# Shaping a nanobody against a serine aminopeptidase S33 domain protein

The target is a serine aminopeptidase S33 domain-containing protein from Alphaproteobacteria.

Target sequence: MISFYFGSTDRRLFGAYHPAQGGGGNRAVLLCYPWGFEYANAHRSMVRLANLLSQAGYHALRFDYYGTGDSAGEDRDADLSGAREDIARAIGELRELSGVETVSIIGLRLGAALAVMTTRDMPSMVDRLVLWDPVIDGVRYMEELYDLDDSLNIPGVGSAGVFSVEDGGGREVMGLPLTARVASEISGVKLTTTLSGLPNETLVIVTCASSGQKGLKAYVDGTNGQSTFERIEDHAAWHEDWPDNAGVIPVSVLNRILSWMR

Starting nanobody, numbered sequentially along the chain: QVQLAESGGGLVQAGGSLRLSCAASGRTSGNLVMGWFRQAPGKERDFVAGIITWNGKTYYADSVKGRFTITRDNYKNTLYLQMDSLKPEDTAVYYCKGVRLDPRTGKPEPVWGQGTLVTVSS

The predicted pose of the binder on its target:
Amino acid sequence: MISFYFGSTDRRLFGAYHPAQGGGGNRAVLLCYPWGFEYANAHRSMVRLANLLSQAGYHALRFDYYGTGDSAGEDRDADLSGAREDIARAIGELRELSGVETVSIIGLRLGAALAVMTTRDMPSMVDRLVLWDPVIDGVRYMEELYDLDDSLNIPGVGSAGVFSVEDGGGREVMGLPLTARVASEISGVKLTTTLSGLPNETLVIVTCASSGQKGLKAYVDGTNGQSTFERIEDHAAWHEDWPDNAGVIPVSVLNRILSWMR
Amino acid sequence: QVQLAESGGGLVQAGGSLRLSCAASGRTSGNLVMGWFRQAPGKERDFVAGIITWNGKTYYADSVKGRFTITRDNYKNTLYLQMDSLKPEDTAVYYCKGVRLDPRTGKPEPVWGQGTLVTVSS
Repeated sequence: MISFYFGSTDRRLFGAYHPAQGGGGNRAVLLCYPWGFEYANAHRSMVRLANLLSQAGYHALRFDYYGTGDSAGEDRDADLSGAREDIARAIGELRELSGVETVSIIGLRLGAALAVMTTRDMPSMVDRLVLWDPVIDGVRYMEELYDLDDSLNIPGVGSAGVFSVEDGGGREVMGLPLTARVASEISGVKLTTTLSGLPNETLVIVTCASSGQKGLKAYVDGTNGQSTFERIEDHAAWHEDWPDNAGVIPVSVLNRILSWMR
Repeated sequence: QVQLAESGGGLVQAGGSLRLSCAASGRTSGNLVMGWFRQAPGKERDFVAGIITWNGKTYYADSVKGRFTITRDNYKNTLYLQMDSLKPEDTAVYYCKGVRLDPRTGKPEPVWGQGTLVTVSS
């Protein structure tokens, strides 16, 4: 694994490149992380998946969106339009690192929605899509985040105290400044609509119930086998794990992704 | 299962200091937020301090800002509350709280400790 920075001077992004092993090298995959606290919780699973993909002959790239992780910017600078630009730049970087012309994308949660949006802007640059426990309905996702934050009962974090963040309103959600603009962008996510009509072969994996799955499944089933929707009994990668460390990484999900991408 | 156990309470003179500990046993990596609450006699349980585990951001009630410090030791899996410049109005039972997501429903699941008594004499 090789850590490096890419992007422009004003928008420097952290990348972690996992070169293909074992004589593969004609295939590349970009991993798109979820947002906020889900990013932190999913990190171990995403690293494991990148390593497994590298061992299976894929050039794999992980990266941090602007204003997140080790990338430049502050948390208040992060937004979805910027994250889409960051994905497009990461595609270009992975093509340059690997020499592969088209890349597959694996996105988790909101990262899946961002991957589909970016693919719609540049479908010929993307080979296949894996949508892993995707955020399907942005309004319901926002409700989920607010319900979680409200349950914390911490003044200045929950709904009990609406406060202004320096970038123009909104509220802090799980320690992340969720500006009015970012909240509007998230609420506009309609995954099935955005995916509709894309030519890219797609795998959808779900591990737990989420709003909008019936509609997404119906769309995927209507593709006559071009795309696949699967429910897998395994741990939700973006949740903190329960008492058994054996359940921290969703091995069945990782194995299915690997087998599907062969 | 996560279990929380507070310690470090006791009697202290005004102006003194105490450090409370909250030891978490079982699965502690599951807490999204940890914090301290207190309940004075005849009063409701009030927020004191909190920490968001994924990014380390801390929050304090106005009544304790500058006097109390919340910290977390990942190695010992322990939450601390350093209480300095104690006042009689800080007298209360102090409770540790953790919140995690239920992996099946995505709903928050709070866990509370049993409480430790702090008495500040004038």

Every structure and effect on binding described here comes from computation, with nothing measured in an experiment.

## CDR3 and CDR1

Changing the binder's Arg100Lys and Asp102Ala together is computed to be favorable. Neither CDR3 residue had a steady target contact, and afterward Ala102 only grazes target His239. Nearby, binder Arg104 gains a backbone-to-backbone hydrogen bond with target Ala209, though Lys57 loses its salt bridge to target Asp75. Neither change can be credited alone, and both enter the working design.

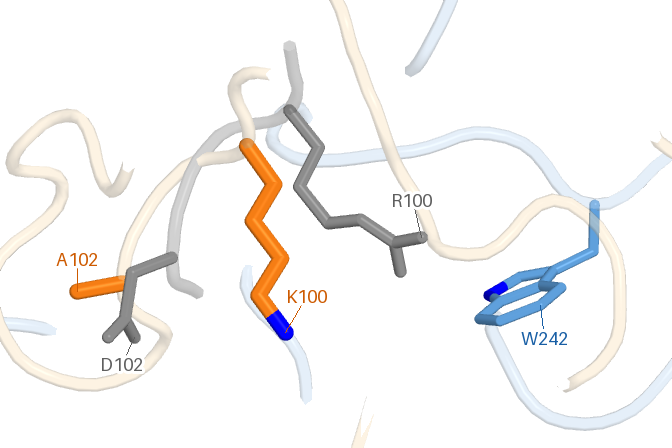
Arg100Lys and Asp102Ala near target Trp242, with old side chains in gray, new ones in orange and target residues in blue. These views use one predicted model apiece and draw its polar contacts as dashes; a bond that most other predictions lack is treated as absent in the text.

Val33Leu in CDR1 ranks better and is kept. Valine lay against target Leu152 and Met174, and leucine keeps both while also reaching Leu148. The longer side chain probably fills this hydrophobic patch more completely.

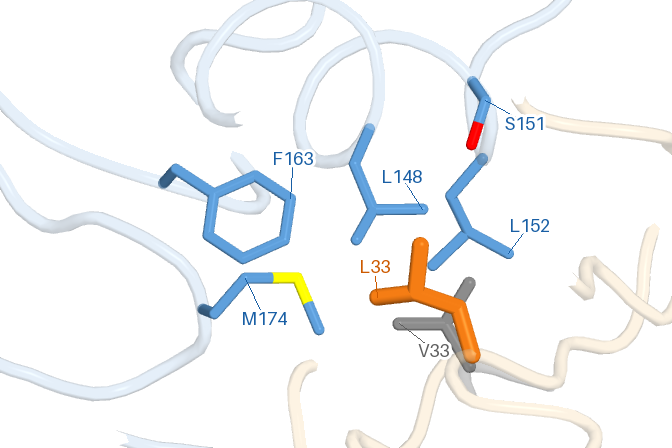
Val33Leu with target Leu148, Leu152 and Met174.

Thr28Gly in CDR1 with Thr105Ser in CDR3 ranks far worse. Position 28 has no steady target contact either way, while position 105 loses its light touch on target Cys208 and Ala209. The backbone bond from binder Arg104 to Ala209 also disappears. Glycine may loosen CDR1, but the contacts do not show which change is responsible.

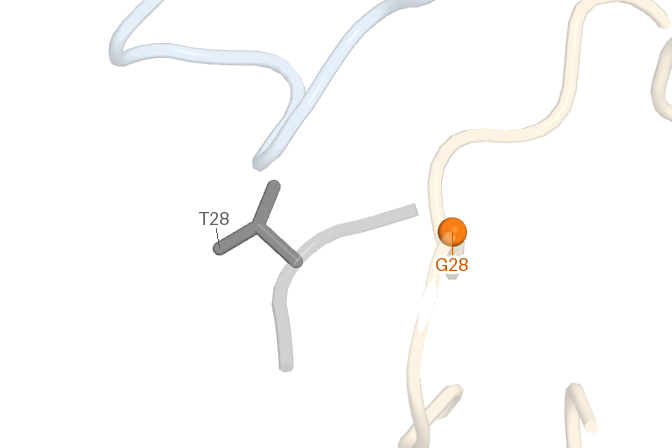
Thr28Gly, with the old binder laid onto the new pose and no target residue close enough to draw.

## CDR2 and its surroundings

The CDR2 change Tyr59Phe is computed to be strongly unfavorable. Tyrosine donated a hydrogen bond to target Glu172, and with phenylalanine the complex cannot be modelled confidently. The residues differ only by a hydroxyl, which suggests that this bond helps position the binder.

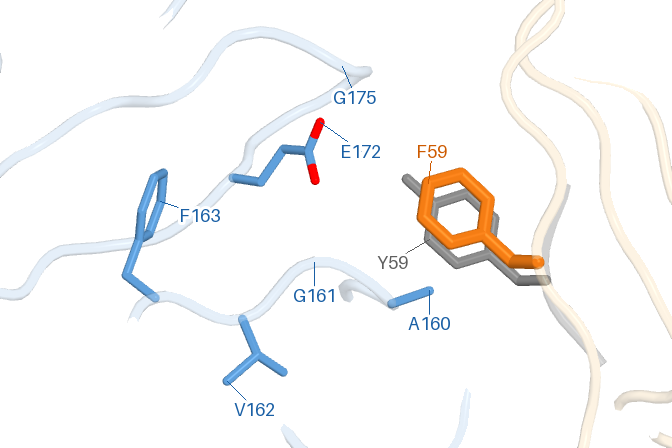
Tyr59Phe with target Phe163, Glu172 and Gly175.

Combining Met34Glu in CDR1, Ile52Val in CDR2 and Pro110Glu in CDR3 gives a design that ranks far worse. Position 34 loses its faint contact with target Leu152, Val52 still rests on Met174, and Glu110 newly brushes Ser151. Binder Arg104 lets go of target Ala209, and binder Pro108 leaves target Asp147. Replacing a rigid proline could unsettle CDR3, although this design does not isolate that effect.

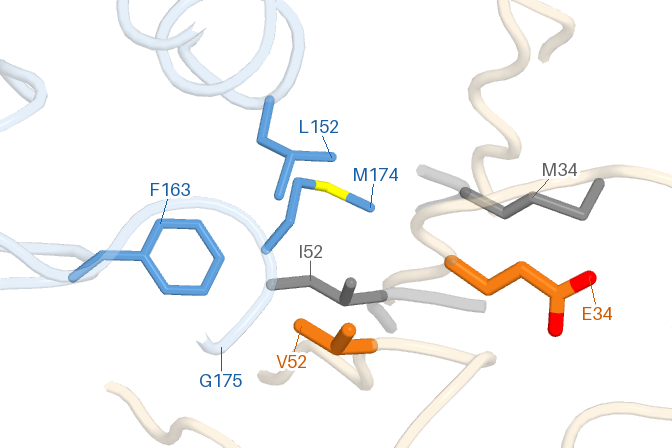
Ile52Val and Met34Glu with target Leu152, Met174 and Gly175.

With Trp54Asn in CDR2, the design ranks far worse. The tryptophan nestled against target Gly36, Phe37, Ala40 and Leu176 and hydrogen bonded to the backbone of Met174. Asparagine offers only a hydrogen bond to the backbone of target Phe37, apparently a poor substitute for a broad ring in a largely nonpolar site.

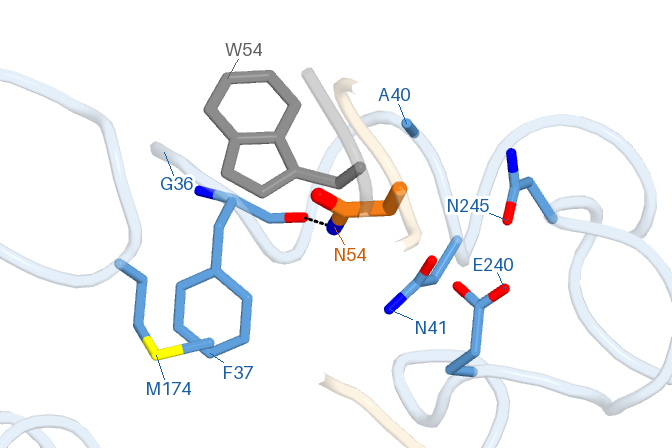
Trp54Asn with target Gly36, Phe37, Ala40 and Met174.

## The CDR3 tip and the CDR2 aromatics

Gly106Met in CDR3 ranks about the same, so the working design keeps glycine. Where glycine skimmed target Cys208 and His239, methionine lies against Cys208 and Trp238. There is room for a side chain here, but this extra nonpolar contact brings no clear predicted gain.

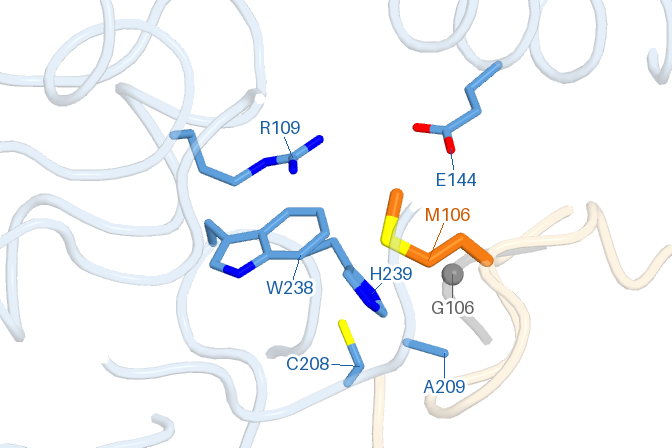
Gly106Met with target Cys208, Trp238 and His239.

Pairing Thr53Tyr with Tyr59His in CDR2 is computed to be highly unfavorable and leaves the binder without a reliable placement. Thr53 only grazed target Asp241, whereas Tyr59 bonded to Glu172. Histidine can donate a hydrogen bond but may be too short to make this one. The bulky new Tyr53 could also be at fault.

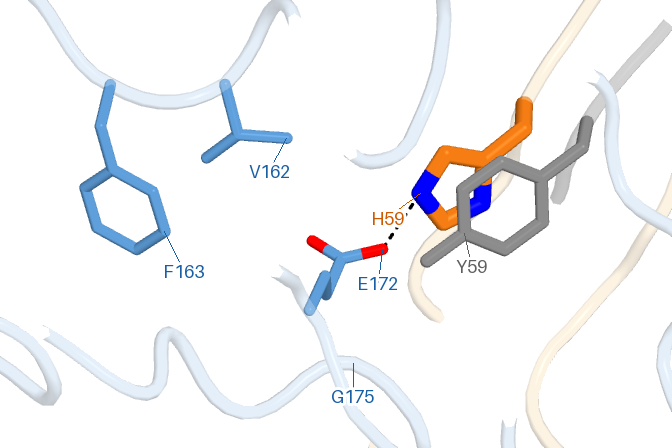
Tyr59His with target Phe163, Glu172 and Gly175.

Gly35Phe in CDR1, Trp54Leu in CDR2 and Ala102Tyr in CDR3 together rank far worse, again with no trustworthy model of the complex. Large rings replace small residues that were just touching target Leu152 and His239, respectively. Leucine, meanwhile, lacks both tryptophan's flat surface and its hydrogen bond donor for the target Met174 backbone. Any of these changes could contribute.

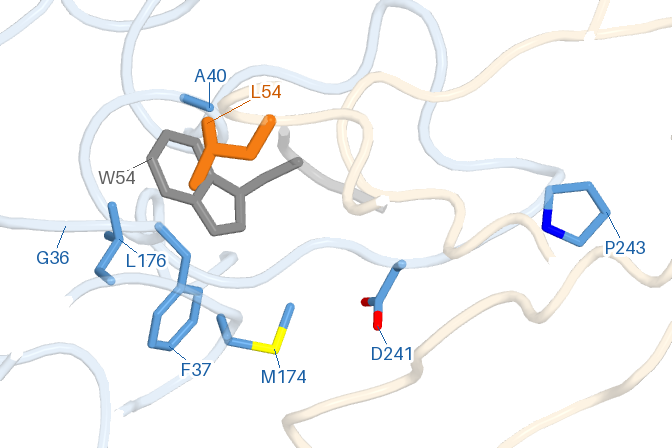
Trp54Leu with target Phe37, Ala40, Met174 and Leu176.

## The patch around target Phe37 and Leu148

Thr28Ser with Leu32Val, both in CDR1, leaves the ranking essentially unchanged and is not carried forward. Ser28, like threonine, makes no steady target contact. Val32 keeps leucine's contacts with target Phe37 and Leu148 and adds Met174, so a smaller hydrophobic residue seems adequate here.

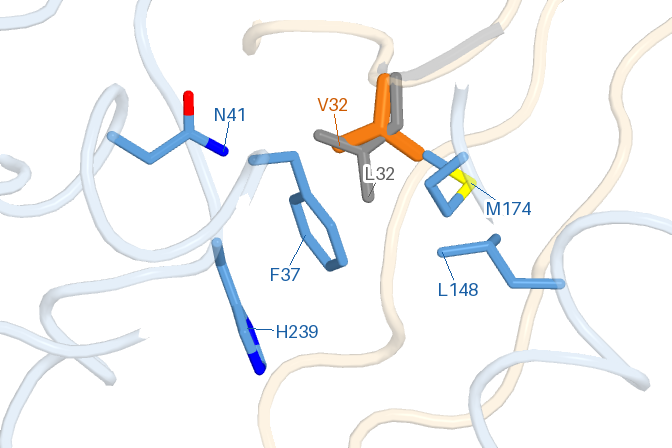
Leu32Val with target Phe37, Leu148 and Met174.

Leu32Gly in CDR1 with Leu101Arg in CDR3 ranks worse. Both leucines leaned on target Phe37 and Leu148. Gly32 instead makes a backbone hydrogen bond to target Glu240, while Arg101 stays against Leu148 and His239, adds a hydrogen bond to His239 and loses Phe37. The binder shifts and picks up contacts with target Asp241 and Trp242, but these seem not to repay the lost hydrophobic packing.

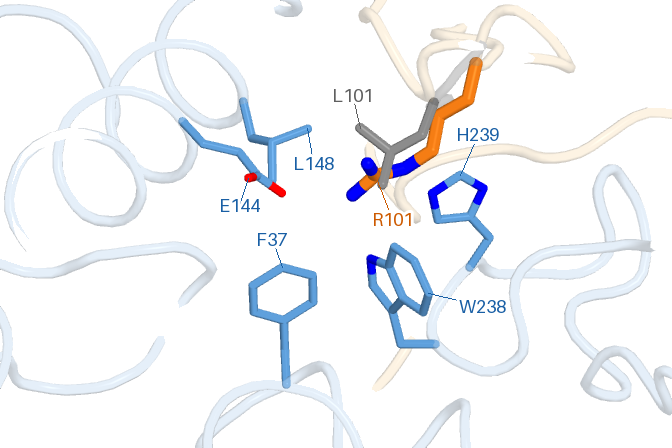
Leu101Arg with target Phe37, Leu148 and His239.

## Around the edges of the loops

Asn55Leu in CDR2 with Thr105Ser and Gly106Thr in CDR3 is computed to be favorable, and all three join the working design. Leu55 settles against target Gly175, which asparagine only brushed. Ser105 trades light contact with target Cys208 and Ala209 for a backbone hydrogen bond to His239. Thr106 sits against target Trp238 and Glu144 and hydrogen bonds to the glutamate.

Threonine's mix of methyl and hydroxyl may suit this partly polar spot better than methionine did, though no change is isolated here. Thr105Ser also appeared in the poorly ranked design with Thr28Gly, so it is tolerated in at least some combinations.

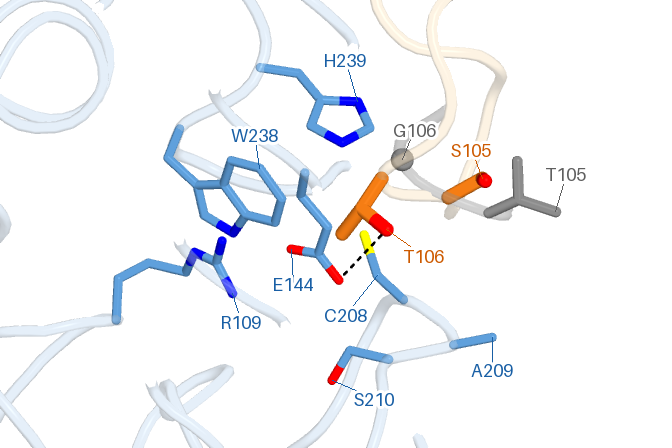
Gly106Thr and Thr105Ser with target Glu144, Trp238 and His239.

Trp54Phe and Leu55Trp in CDR2, combined with Ser105His in CDR3, rank far worse, and the binder's position becomes uncertain. Phenylalanine is aromatic but cannot supply tryptophan's hydrogen bond to the target Met174 backbone. The larger residues at 55 and 105 might also crowd the former contacts with target Gly175 and His239.

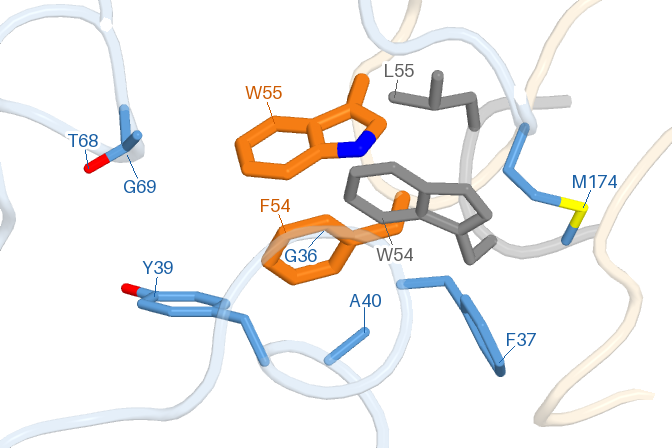
Trp54Phe and Leu55Trp with target Phe37, Ala40 and Met174.

Met34Glu and Ile52Val, now as a pair, are computed to be roughly neutral and are not kept. Glu34 grazes target Leu152 as methionine did, and Val52 holds Met174 while adding Gly175. This points to Pro110Glu as the likely problem in the earlier triple change, although the working design has changed since then.

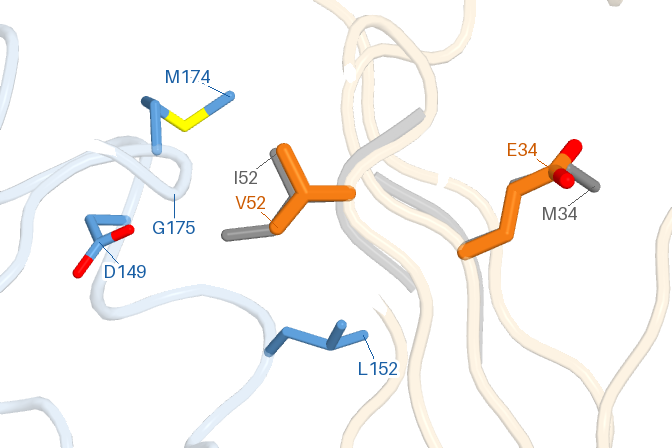
Ile52Val and Met34Glu with target Asp149, Leu152, Met174 and Gly175.

Thr28Gly in CDR1 with Arg104Gly in CDR3 ranks far worse. Gly104 keeps the backbone bond to target Ala209 but loses arginine's contact with Glu233, and Gly28 now skims Asp241. Binder Leu32 comes away from target Phe37 and Leu148, and the binder's own Phe37 leaves target Leu152. Both designs containing Gly28 fare poorly, hinting at a cost from loop flexibility, but neither tests it alone.

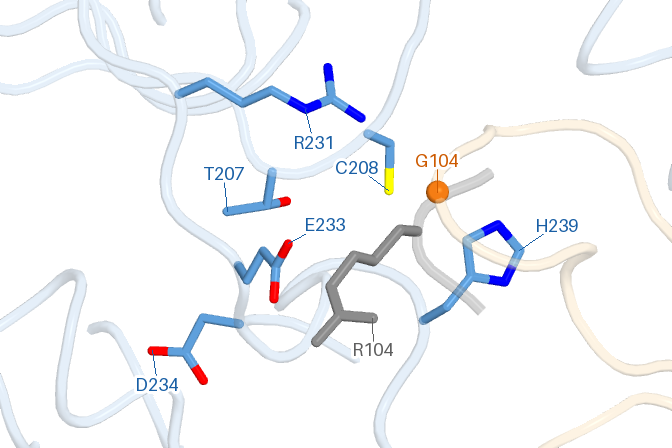
Arg104Gly with target Cys208, Glu233 and His239.

## The whole interface

The best design carries Val33Leu, Asn55Leu, Arg100Lys, Asp102Ala, Thr105Ser and Gly106Thr. It ranks far better than the starting nanobody, and its interface is predicted with confidence.

Final sequence: QVQLAESGGGLVQAGGSLRLSCAASGRTSGNLLMGWFRQAPGKERDFVAGIITWLGKTYYADSVKGRFTITRDNYKNTLYLQMDSLKPEDTAVYYCKGVKLAPRSTKPEPVWGQGTLVTVSS

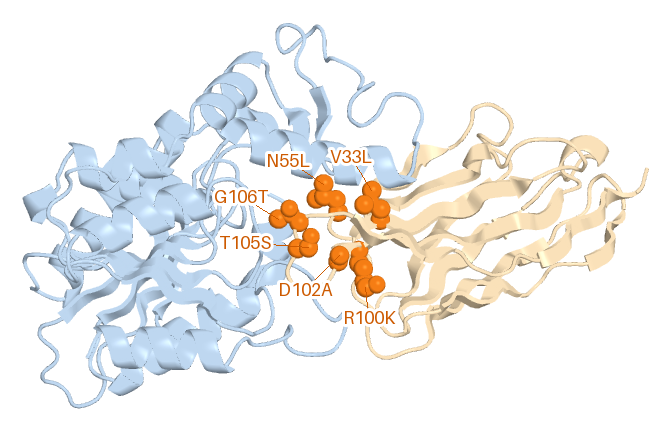
The final complex, with the target in pale blue, the binder in pale orange and side chains that differ from the start as orange spheres.

The predictions favor hydrophobic side chains over the target's Phe37, Leu148, Leu152 and Met174. The binder supplies these with leucine at 33 and 101, leucine or valine at 32, and isoleucine or valine at 52. Its framework residues Phe37 and Phe47 extend that cover over target Leu152, Ile154 and Pro155.

In CDR2, the models prefer aromatics that also donate a hydrogen bond: Trp54 to the target Met174 backbone, and Tyr59 to target Glu172, which also forms a salt bridge with binder Lys57. Every design replacing Trp54 or Tyr59 ranks far worse. In CDR3, the favored combination has Arg104 against target Ala209 and Glu233, with small hydroxyl-bearing residues at 105 and 106 meeting target His239, Glu144 and Trp238.

Beyond preserving those aromatics, the predictions argue against stripping nonpolar cover from target Phe37. More tentatively, since these changes were only made in combination, they disfavor glycine at binder positions 28, 32 and 104, glutamate in place of Pro110, and large rings where small residues sit.